# Shaping a minibinder for a Bacteroidota plasmid stabilization protein

Target sequence, possibly one domain of the protein: MAQNTIIWTQTASKQLREVLSFWNKRTHSNRFSNKLLDKIDQRLTLVASFPLEHPQTSLPEVRVAAMNHYSLFYKVKEGRIIIIAFWDNRQDPKKLLDILK

Starting design, a 73-residue minibinder: QLVDDDDDGKSGFVLTPREFRTMVSSELTLNDPDASPEAKAEARANLRRIRERLGMTPEEFAQRMRALGWSIQ

Backbone model:
Amino acid sequence: MAQNTIIWTQTASKQLREVLSFWNKRTHSNRFSNKLLDKIDQRLTLVASFPLEHPQTSLPEVRVAAMNHYSLFYKVKEGRIIIIAFWDNRQDPKKLLDILK
Amino acid sequence: QLVDDDDDGKSGFVLTPREFRTMVSSELTLNDPDASPEAKAEARANLRRIRERLGMTPEEFAQRMRALGWSIQ
Repeated sequence: MAQNTIIWTQTASKQLREVLSFWNKRTHSNRFSNKLLDKIDQRLTLVASFPLEHPQTSLPEVRVAAMNHYSLFYKVKEGRIIIIAFWDNRQDPKKLLDILK
Repeated sequence: QLVDDDDDGKSGFVLTPREFRTMVSSELTLNDPDASPEAKAEARANLRRIRERLGMTPEEFAQRMRALGWSIQ
């Protein structure tokens, strides 16, 4: 029986790196980025436990796990959870559609 | 639509959440010019431990890191 595996796409990984680097540079500290990583760990634990219990988006097969100012967009494929975007919820939603399509 | 990666083999780049966090933190440290030599050495050791658990050569690990958008020195 396959276990749910977390896989980050190149796009999602780059988005995460950009956000973490931004906060490290802006605050001259890794404190905020470490707290964000804690929240990501907590949210992914829930996604791995209940991958189909998070809201679907208007895009087929794409689900969202919201985290206050950020969202994790993912697909579930044969025991794999594929993180396709890490998104700042305060950005223009039209730009999100470009990334997800 | 190119959101799916072809990583369906047992590549071993499947990281636990803790390992993913460690990888991310380590890469940020190695690319920080203000990080101390001790912090950079610890970051390299952490990445080596992950690579060794995955059973990858250094070349395989570096290639997989680049595919995720992470470069290591």

The site is a largely helical face of the target, bordered by a loop that includes W8. At the start, the binder's helix 1 lies against target W8, L16, L20 and L37 and reaches the acidic D38 and D41. The binder's helix 3 and the loop after it meet target Q10 and R17.

Nothing here comes from experiment: all structures and binding effects are computational predictions. Each step makes replacements in the running best, which changes only when a variant outperforms it. Replaced residues always belong to the binder.

## Helix 1 and the target's helical face

Step 1. What happens with F20->T, R21->K and E27->Q together in helix 1? F20 rests on target W8 and L16, R21 lies against target L37 and forms salt bridges with D38 and D41, and E27 grazes target R17.

Prediction: The combination is predicted to be severely damaging, and no reliable bound arrangement emerges. Losing an aromatic ring and arginine's broad charged tip could both matter, but the replacements cannot be judged separately.

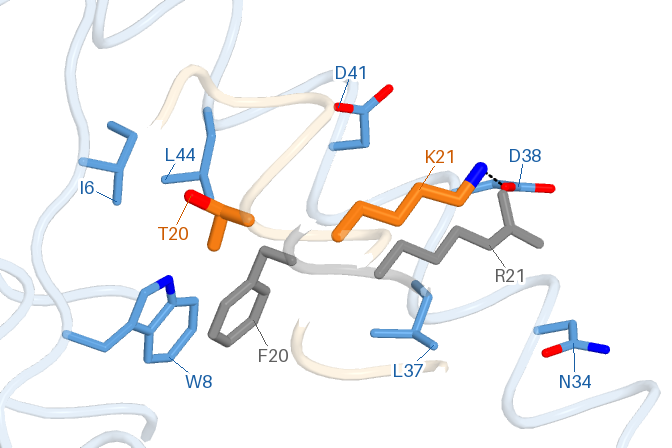
R21->K and F20->T near target W8, L37, D38 and D41, with old side chains in gray, new ones in orange and target residues in blue. Throughout, dashed lines are the polar contacts of just the one model drawn; the text goes by what most predictions agree on, which may be fewer bonds.

Step 2. P17, early in helix 1, makes no lasting contact with the target. How does P17->Y fare?

Prediction: Predicted affinity is lower, and the binder's placement becomes uncertain. No lost contact explains this. Proline often suits the start of a helix, and tyrosine may be too bulky here.

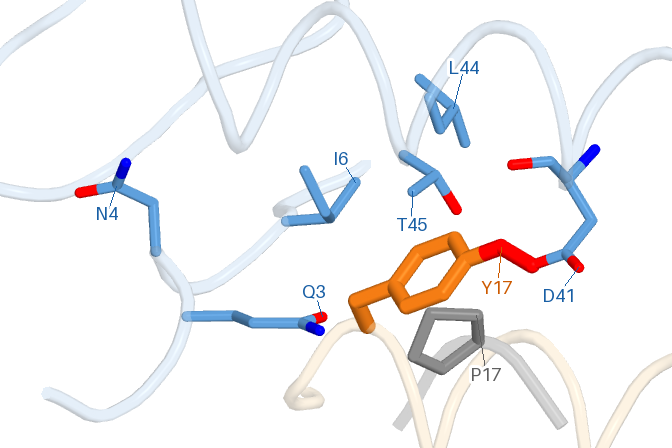
P17->Y with target I6, D41, L44 and T45.

## Helix 3 and the surroundings of target R17

Step 3. In helix 3, the backbone of A67 hydrogen-bonds to target Q10. What does A67->R do?

Prediction: The replacement is predicted to be tolerated, with no real gain, so it is not kept. R67 makes the same backbone bond, and the backbone of binder L68 gains one to target S13. The long charged side chain seems to add little.

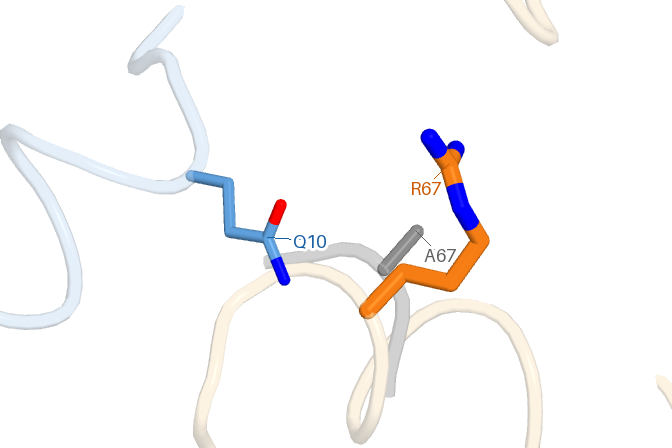
A67->R beside target Q10.

Step 4. What follows from E27->M, at the helix 1 position that brushes target R17?

Prediction: This variant is expected to be a weaker binder, and it finds no dependable position on the target. Methionine gives up a negative charge near an arginine, though so faint a contact makes that a tentative explanation.

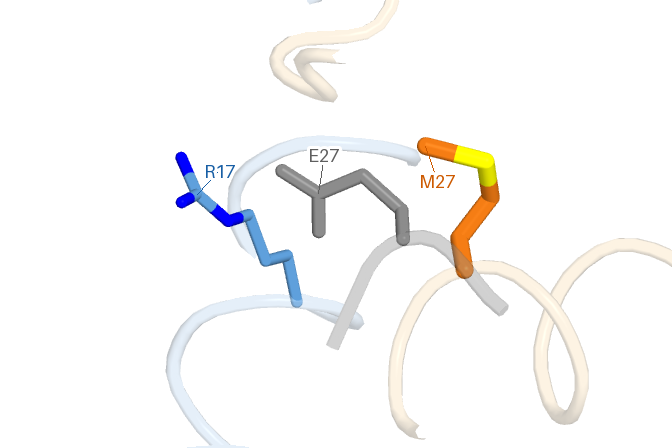
E27->M beside target R17.

Step 5. Loop residue D4 has no regular partner on the target, while E27 just reaches target R17. What if D4->R and E27->K reverse both charges?

Prediction: The pair is predicted to be damaging and leaves the docking unresolved. Repulsion between K27 and target R17 is plausible, but R4 may also contribute.

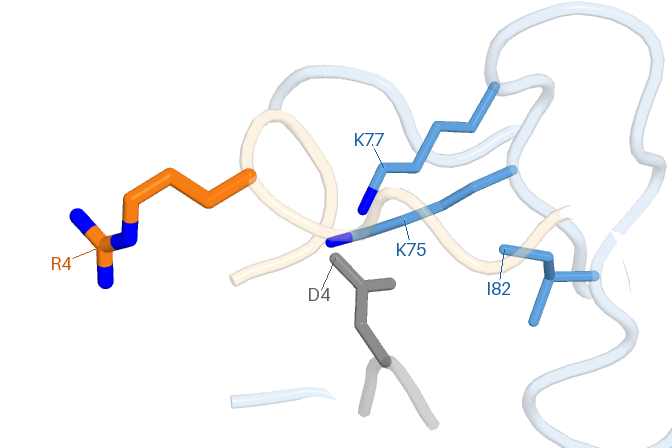
D4->R near target K75, K77 and I82, with the variant laid onto the earlier design's pose.

Step 6. L28 in helix 1 sits against target L20. What is the effect of L28->H?

Prediction: Predicted affinity is far lower, with no trustworthy model of the complex. A polar ring is probably a poor substitute for an aliphatic side chain against the target's leucine.

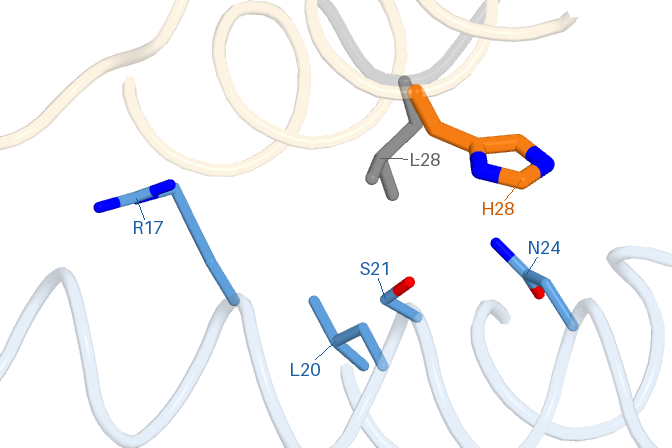
L28->H with target R17, L20, S21 and N24.

Step 7. How does E27->Y compare with the glutamate that lightly touches target R17?

Prediction: Predicted affinity is essentially unchanged, and the starting design remains the running best. Y27 has no persistent target contact, the binder shifts, and its L68 backbone bonds to target S13. The charge at 27 thus appears dispensable in this design, and the contacts do not explain why tyrosine fares better than methionine.

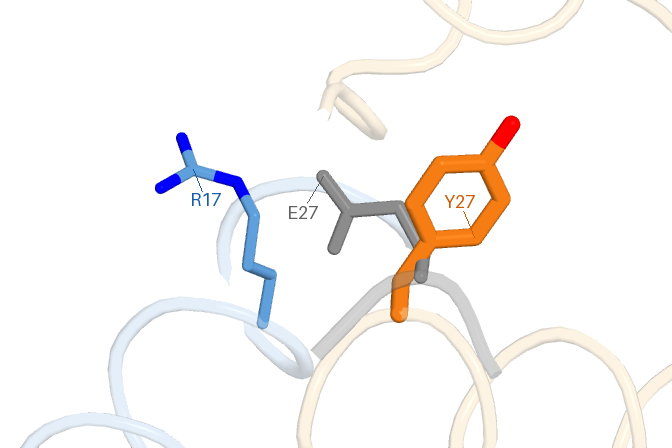
E27->Y beside target R17.

## The binder's loops and the middle of the interface

Step 8. S71, in the loop after helix 3, has no consistent target contact. What comes of S71->D?

Prediction: The replacement is predicted to be advantageous and enters the running best. D71 only skims target R17, but the binder shifts so that E27 lies against R17 and the L68 backbone bonds to target S13. Extra negative charge near that arginine may favor this arrangement.

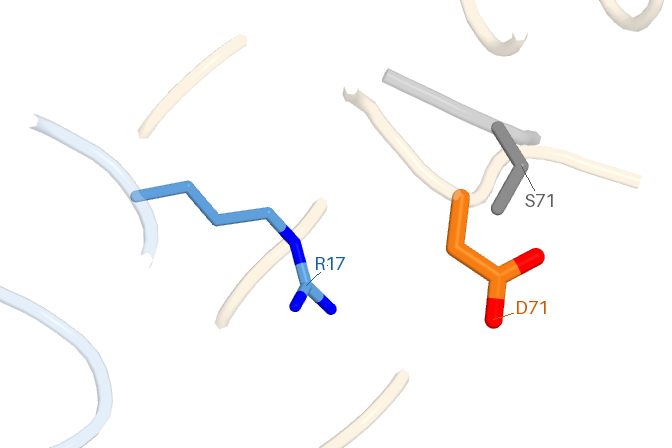
S71->D beside target R17.

Step 9. Loop residue V3 now contacts target I7, E27 packs and forms a salt bridge with target R17, and L28 meets target L20. What do V3->F, E27->Y and L28->H do together?

Prediction: A much weaker binder is expected, with no settled binding mode. L28->H, very costly alone in step 6, could be enough to explain it, although the salt bridging glutamate is also gone.

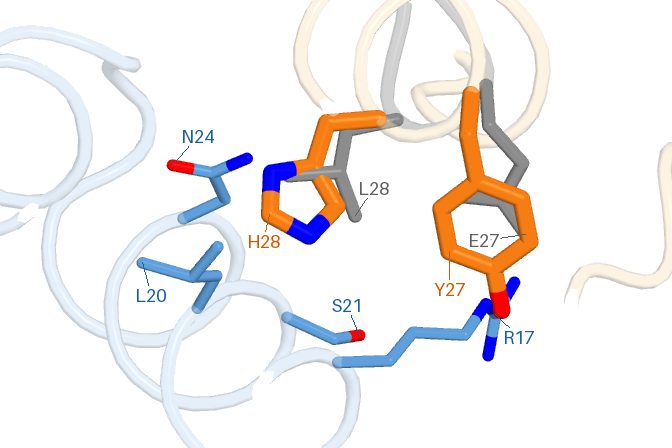
L28->H and E27->Y near target R17, L20, S21 and N24, with the variant laid onto the earlier design's pose.

Step 10. F20 covers target W8 and L16, and D71 is at the fringe of target R17. What about F20->L with D71->E?

Prediction: Predicted affinity is lower, and the model cannot place the binder with confidence. Leucine may cover the hydrophobic patch less well than a flat ring, though lengthening the acid at 71 could share the blame.

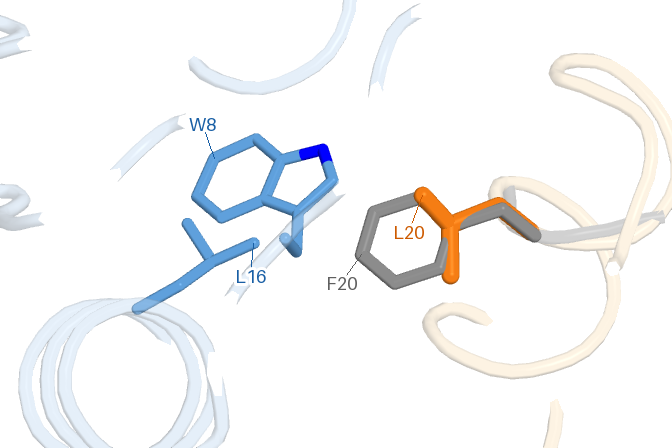
F20->L near target W8 and L16, with the variant laid onto the earlier design's pose.

Step 11. At the binder's N-terminus, Q1 touches target I6 and pairs backbones with W8. A67 bonds through its backbone to target Q10, and loop residue G69 grazes target K14 and R17. How do Q1->W, A67->R and G69->W fare?

Prediction: Together they are predicted to be damaging. W1 lies on target I6, D41 and L44, R67 keeps the Q10 bond, and the W69 backbone bonds to target R17, but binder E27 stops packing there. Since A67->R was neutral earlier, the tryptophans are the likelier cause, perhaps through crowding or loss of glycine's flexibility.

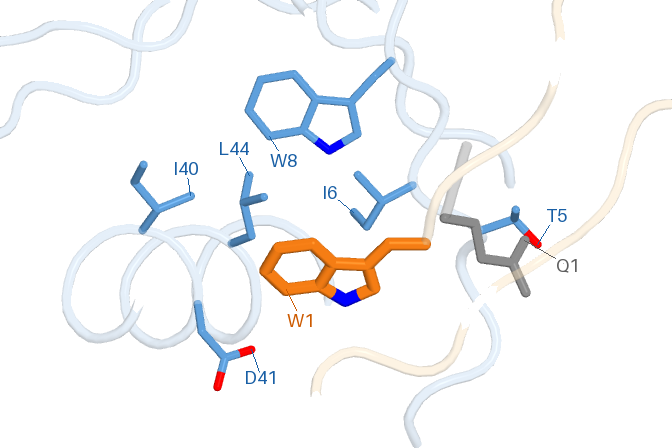
Q1->W with target I6, W8, D41 and L44.

## Helix 1 along target L20 and L37

Step 12. V14, in a loop, makes no sustained target contact, while V24 and L28 in helix 1 rest on target L37 and L20, respectively. What results from V14->A, V24->A and L28->V?

Prediction: This design is expected to be a stronger binder, and all three replacements carry forward. A14 stays clear of the target, A24 still meets L37, and V28 contacts L20 and S21. Binder S25 gains a hydrogen bond to target N34, while Q1 loses its backbone pairing with target W8. Smaller side chains may let the helix sit closer, but none can be credited individually.

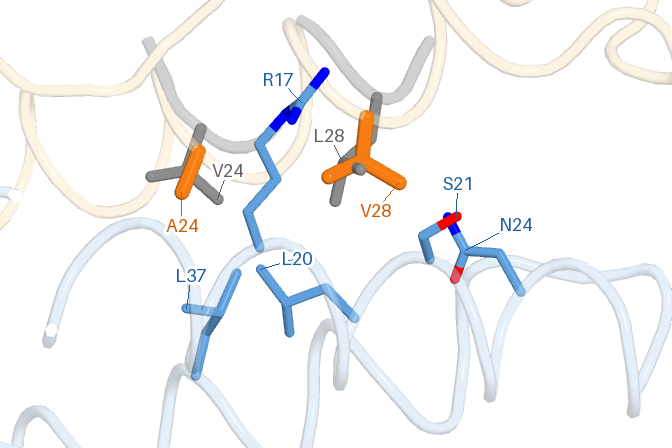
L28->V and V24->A with target L20, S21 and L37.

Step 13. E27 packs and pairs its charge with target R17, which N31, farther along helix 1, barely reaches. What happens with E27->M and N31->F?

Prediction: Predicted affinity is lower. The binder docks differently, and neither new residue holds a target contact. The missing salt bridge is a likely contributor, though the effect of F31 is not isolated.

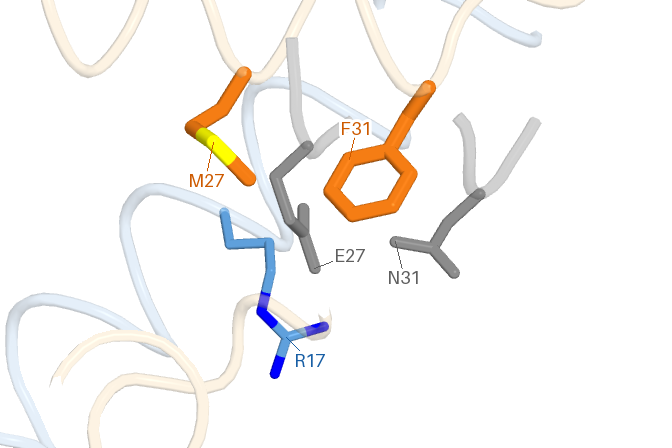
E27->M and N31->F near target R17.

## The loops at either end of the binder

Step 14. D7, in the N-terminal loop, has no stable contact with the target. What does D7->E change?

Prediction: The variant is expected to be a weaker binder. E7 also lacks a partner, yet the binder moves. Its D6 bonds to the backbone of target Q10, and its L15 and P17 engage target I6. Meanwhile V3, S25 and V28 lose target I7, N34 and S21, respectively. The contacts do not reveal why so mild a replacement causes this.

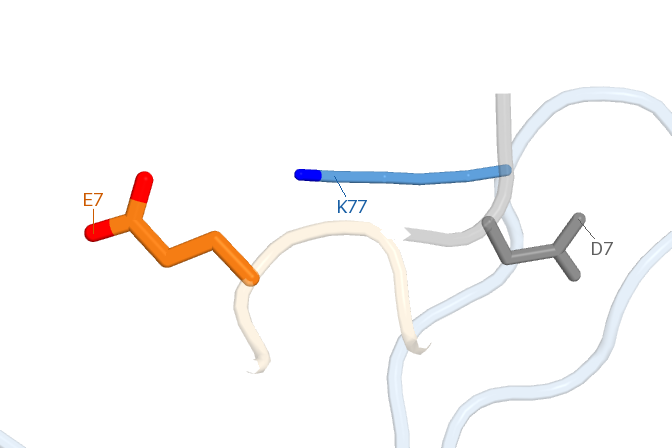
D7->E near target K77, with the old binder laid onto the new pose.

Step 15. V3 in the same loop leans on target I7. How does V3->T, similar in shape but polar, perform?

Prediction: It is predicted to be highly damaging. T3 keeps no steady contact and the binder shifts. Its W70 trades packing on target S13 for L20, and V28 leaves target S21. The hydroxyl probably spoils a hydrophobic contact that helps hold this arrangement.

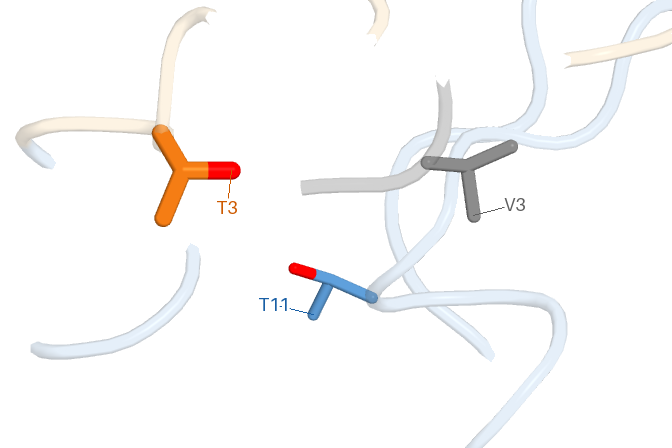
V3->T near target T11, with the old binder laid onto the new pose.

Step 16. W70, in the C-terminal loop, spans target S13, L16 and R17. What is the result of W70->F?

Prediction: Predicted affinity is much lower. Of those partners, F70 retains only R17. Binder F20 picks up target S13, and A24 and V28 meet R17, while the A24 contact with target L37 and the S25 bond to target N34 disappear. Tryptophan's larger ring system likely fills a space that phenylalanine cannot.

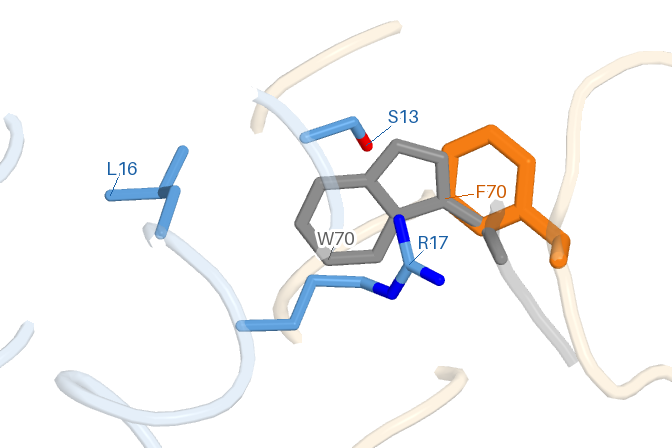
W70->F with target S13, L16 and R17.

Step 17. Q1 now has no lasting target contact, V3 rests on target I7, and A67 in helix 3 grazes target Q10. What do Q1->N, V3->M and A67->S bring?

Prediction: The set is predicted to be damaging. The binder shifts, with N1 brushing target L100 and K101, M3 lying on target T9, and S67 still hardly touching Q10. Moving residue 3 off I7 may matter, but the cause is not isolated.

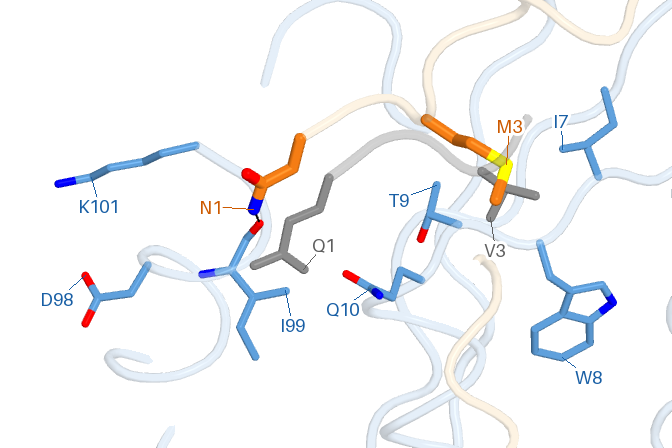
V3->M and Q1->N with target I7, T9 and K101.

## The helices around target W8, Q10 and S13

Step 18. In helix 1, F20 lies on target W8 and L16, and V28 on target L20 and S21. What happens with F20->Y and V28->L, which restores the original leucine?

Prediction: Predicted affinity is higher, and both join the running best. Y20 keeps the ring's contacts and hydrogen-bonds to target S13, while L28 lightly touches target L20, N24, N30, S33, N34 and L37. As the binder shifts, L15 pairs backbones with target I6 and P17 settles on target L44 and T45. V3 leaves target I7, and W70 stops packing on target S13. Either replacement could drive this apparently better fit.

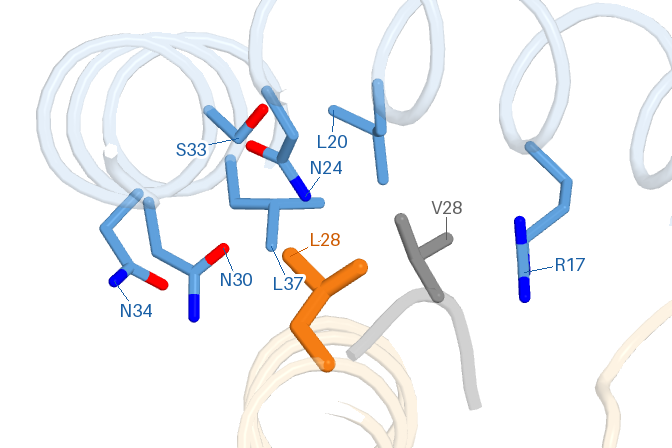
V28->L with target L20, N24, N30, S33, N34 and L37.

Step 19. A67 in helix 3 now just brushes target Q10 and K14. What does A67->I do?

Prediction: The replacement is predicted to be advantageous and is kept. I67 packs against target Q10, although binder Y20 loses its hydrogen bond to target S13. A branched nonpolar side chain probably covers the glutamine better than the alanine, arginine or serine seen here earlier.

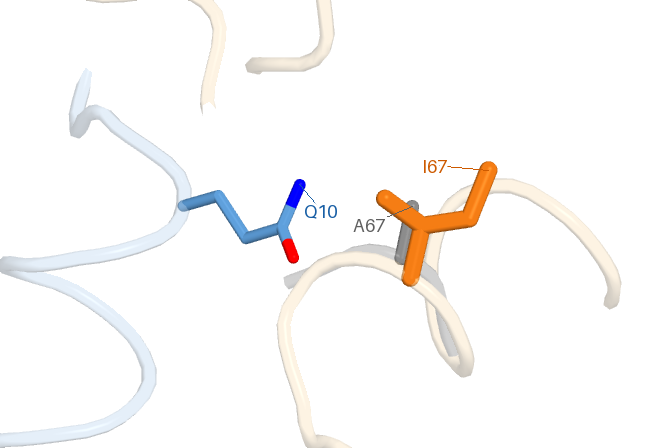
A67->I beside target Q10.

## What this target wants from a binder

The best design overall comes from step 19: QLVDDDDDGKSGFALTPREYRTMASSELTLNDPDASPEAKAEARANLRRIRERLGMTPEEFAQRMRILGWDIQ

It carries V14->A, F20->Y, V24->A, A67->I and S71->D. Its interface is confidently modelled, and it is expected to be a much stronger binder than the starting design.

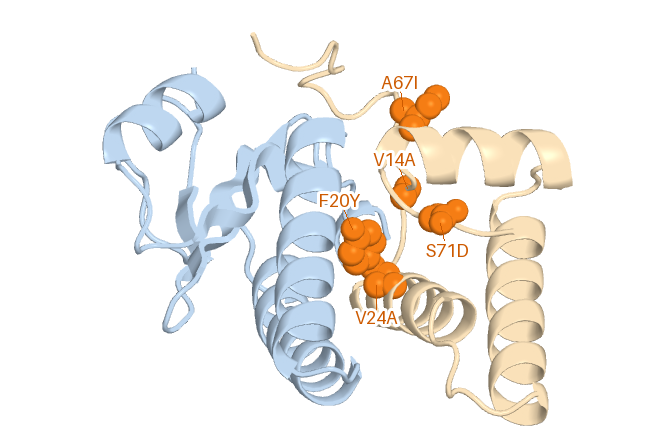
The whole final complex, with the target in pale blue, the binder in pale orange and side chains that differ from the start as orange spheres.

The predictions favor a hydrophobic center, with an aromatic ring at binder position 20 over target W8 and L16. Tryptophan at 70 covers target L16, R17 and L20 and hydrogen-bonds to S13. Aliphatic residues suit the flanks: alanine at 24 against target L37, leucine or valine at 28 against target L20, and isoleucine at 67, with L68, against target Q10. Binder P17 rests on target I6, L44 and T45, beside the backbone pairing of L15 with I6.

Around that center, the predictions favor complementary charges. Binder R18 and R21 pair with target D41 and D38, while E27 pairs with target R17, near which an aspartate at 71 also helps. Binder S25 and D32 add hydrogen bonds to target N34 and N30.

The computed results argue against histidine at 28, a smaller ring at 70, tyrosine at 17, methionine at 27, glutamate at 7, and threonine at 3 while that position lies on target I7. Nonaromatic residues at 20 also fare poorly, though only ever alongside other replacements.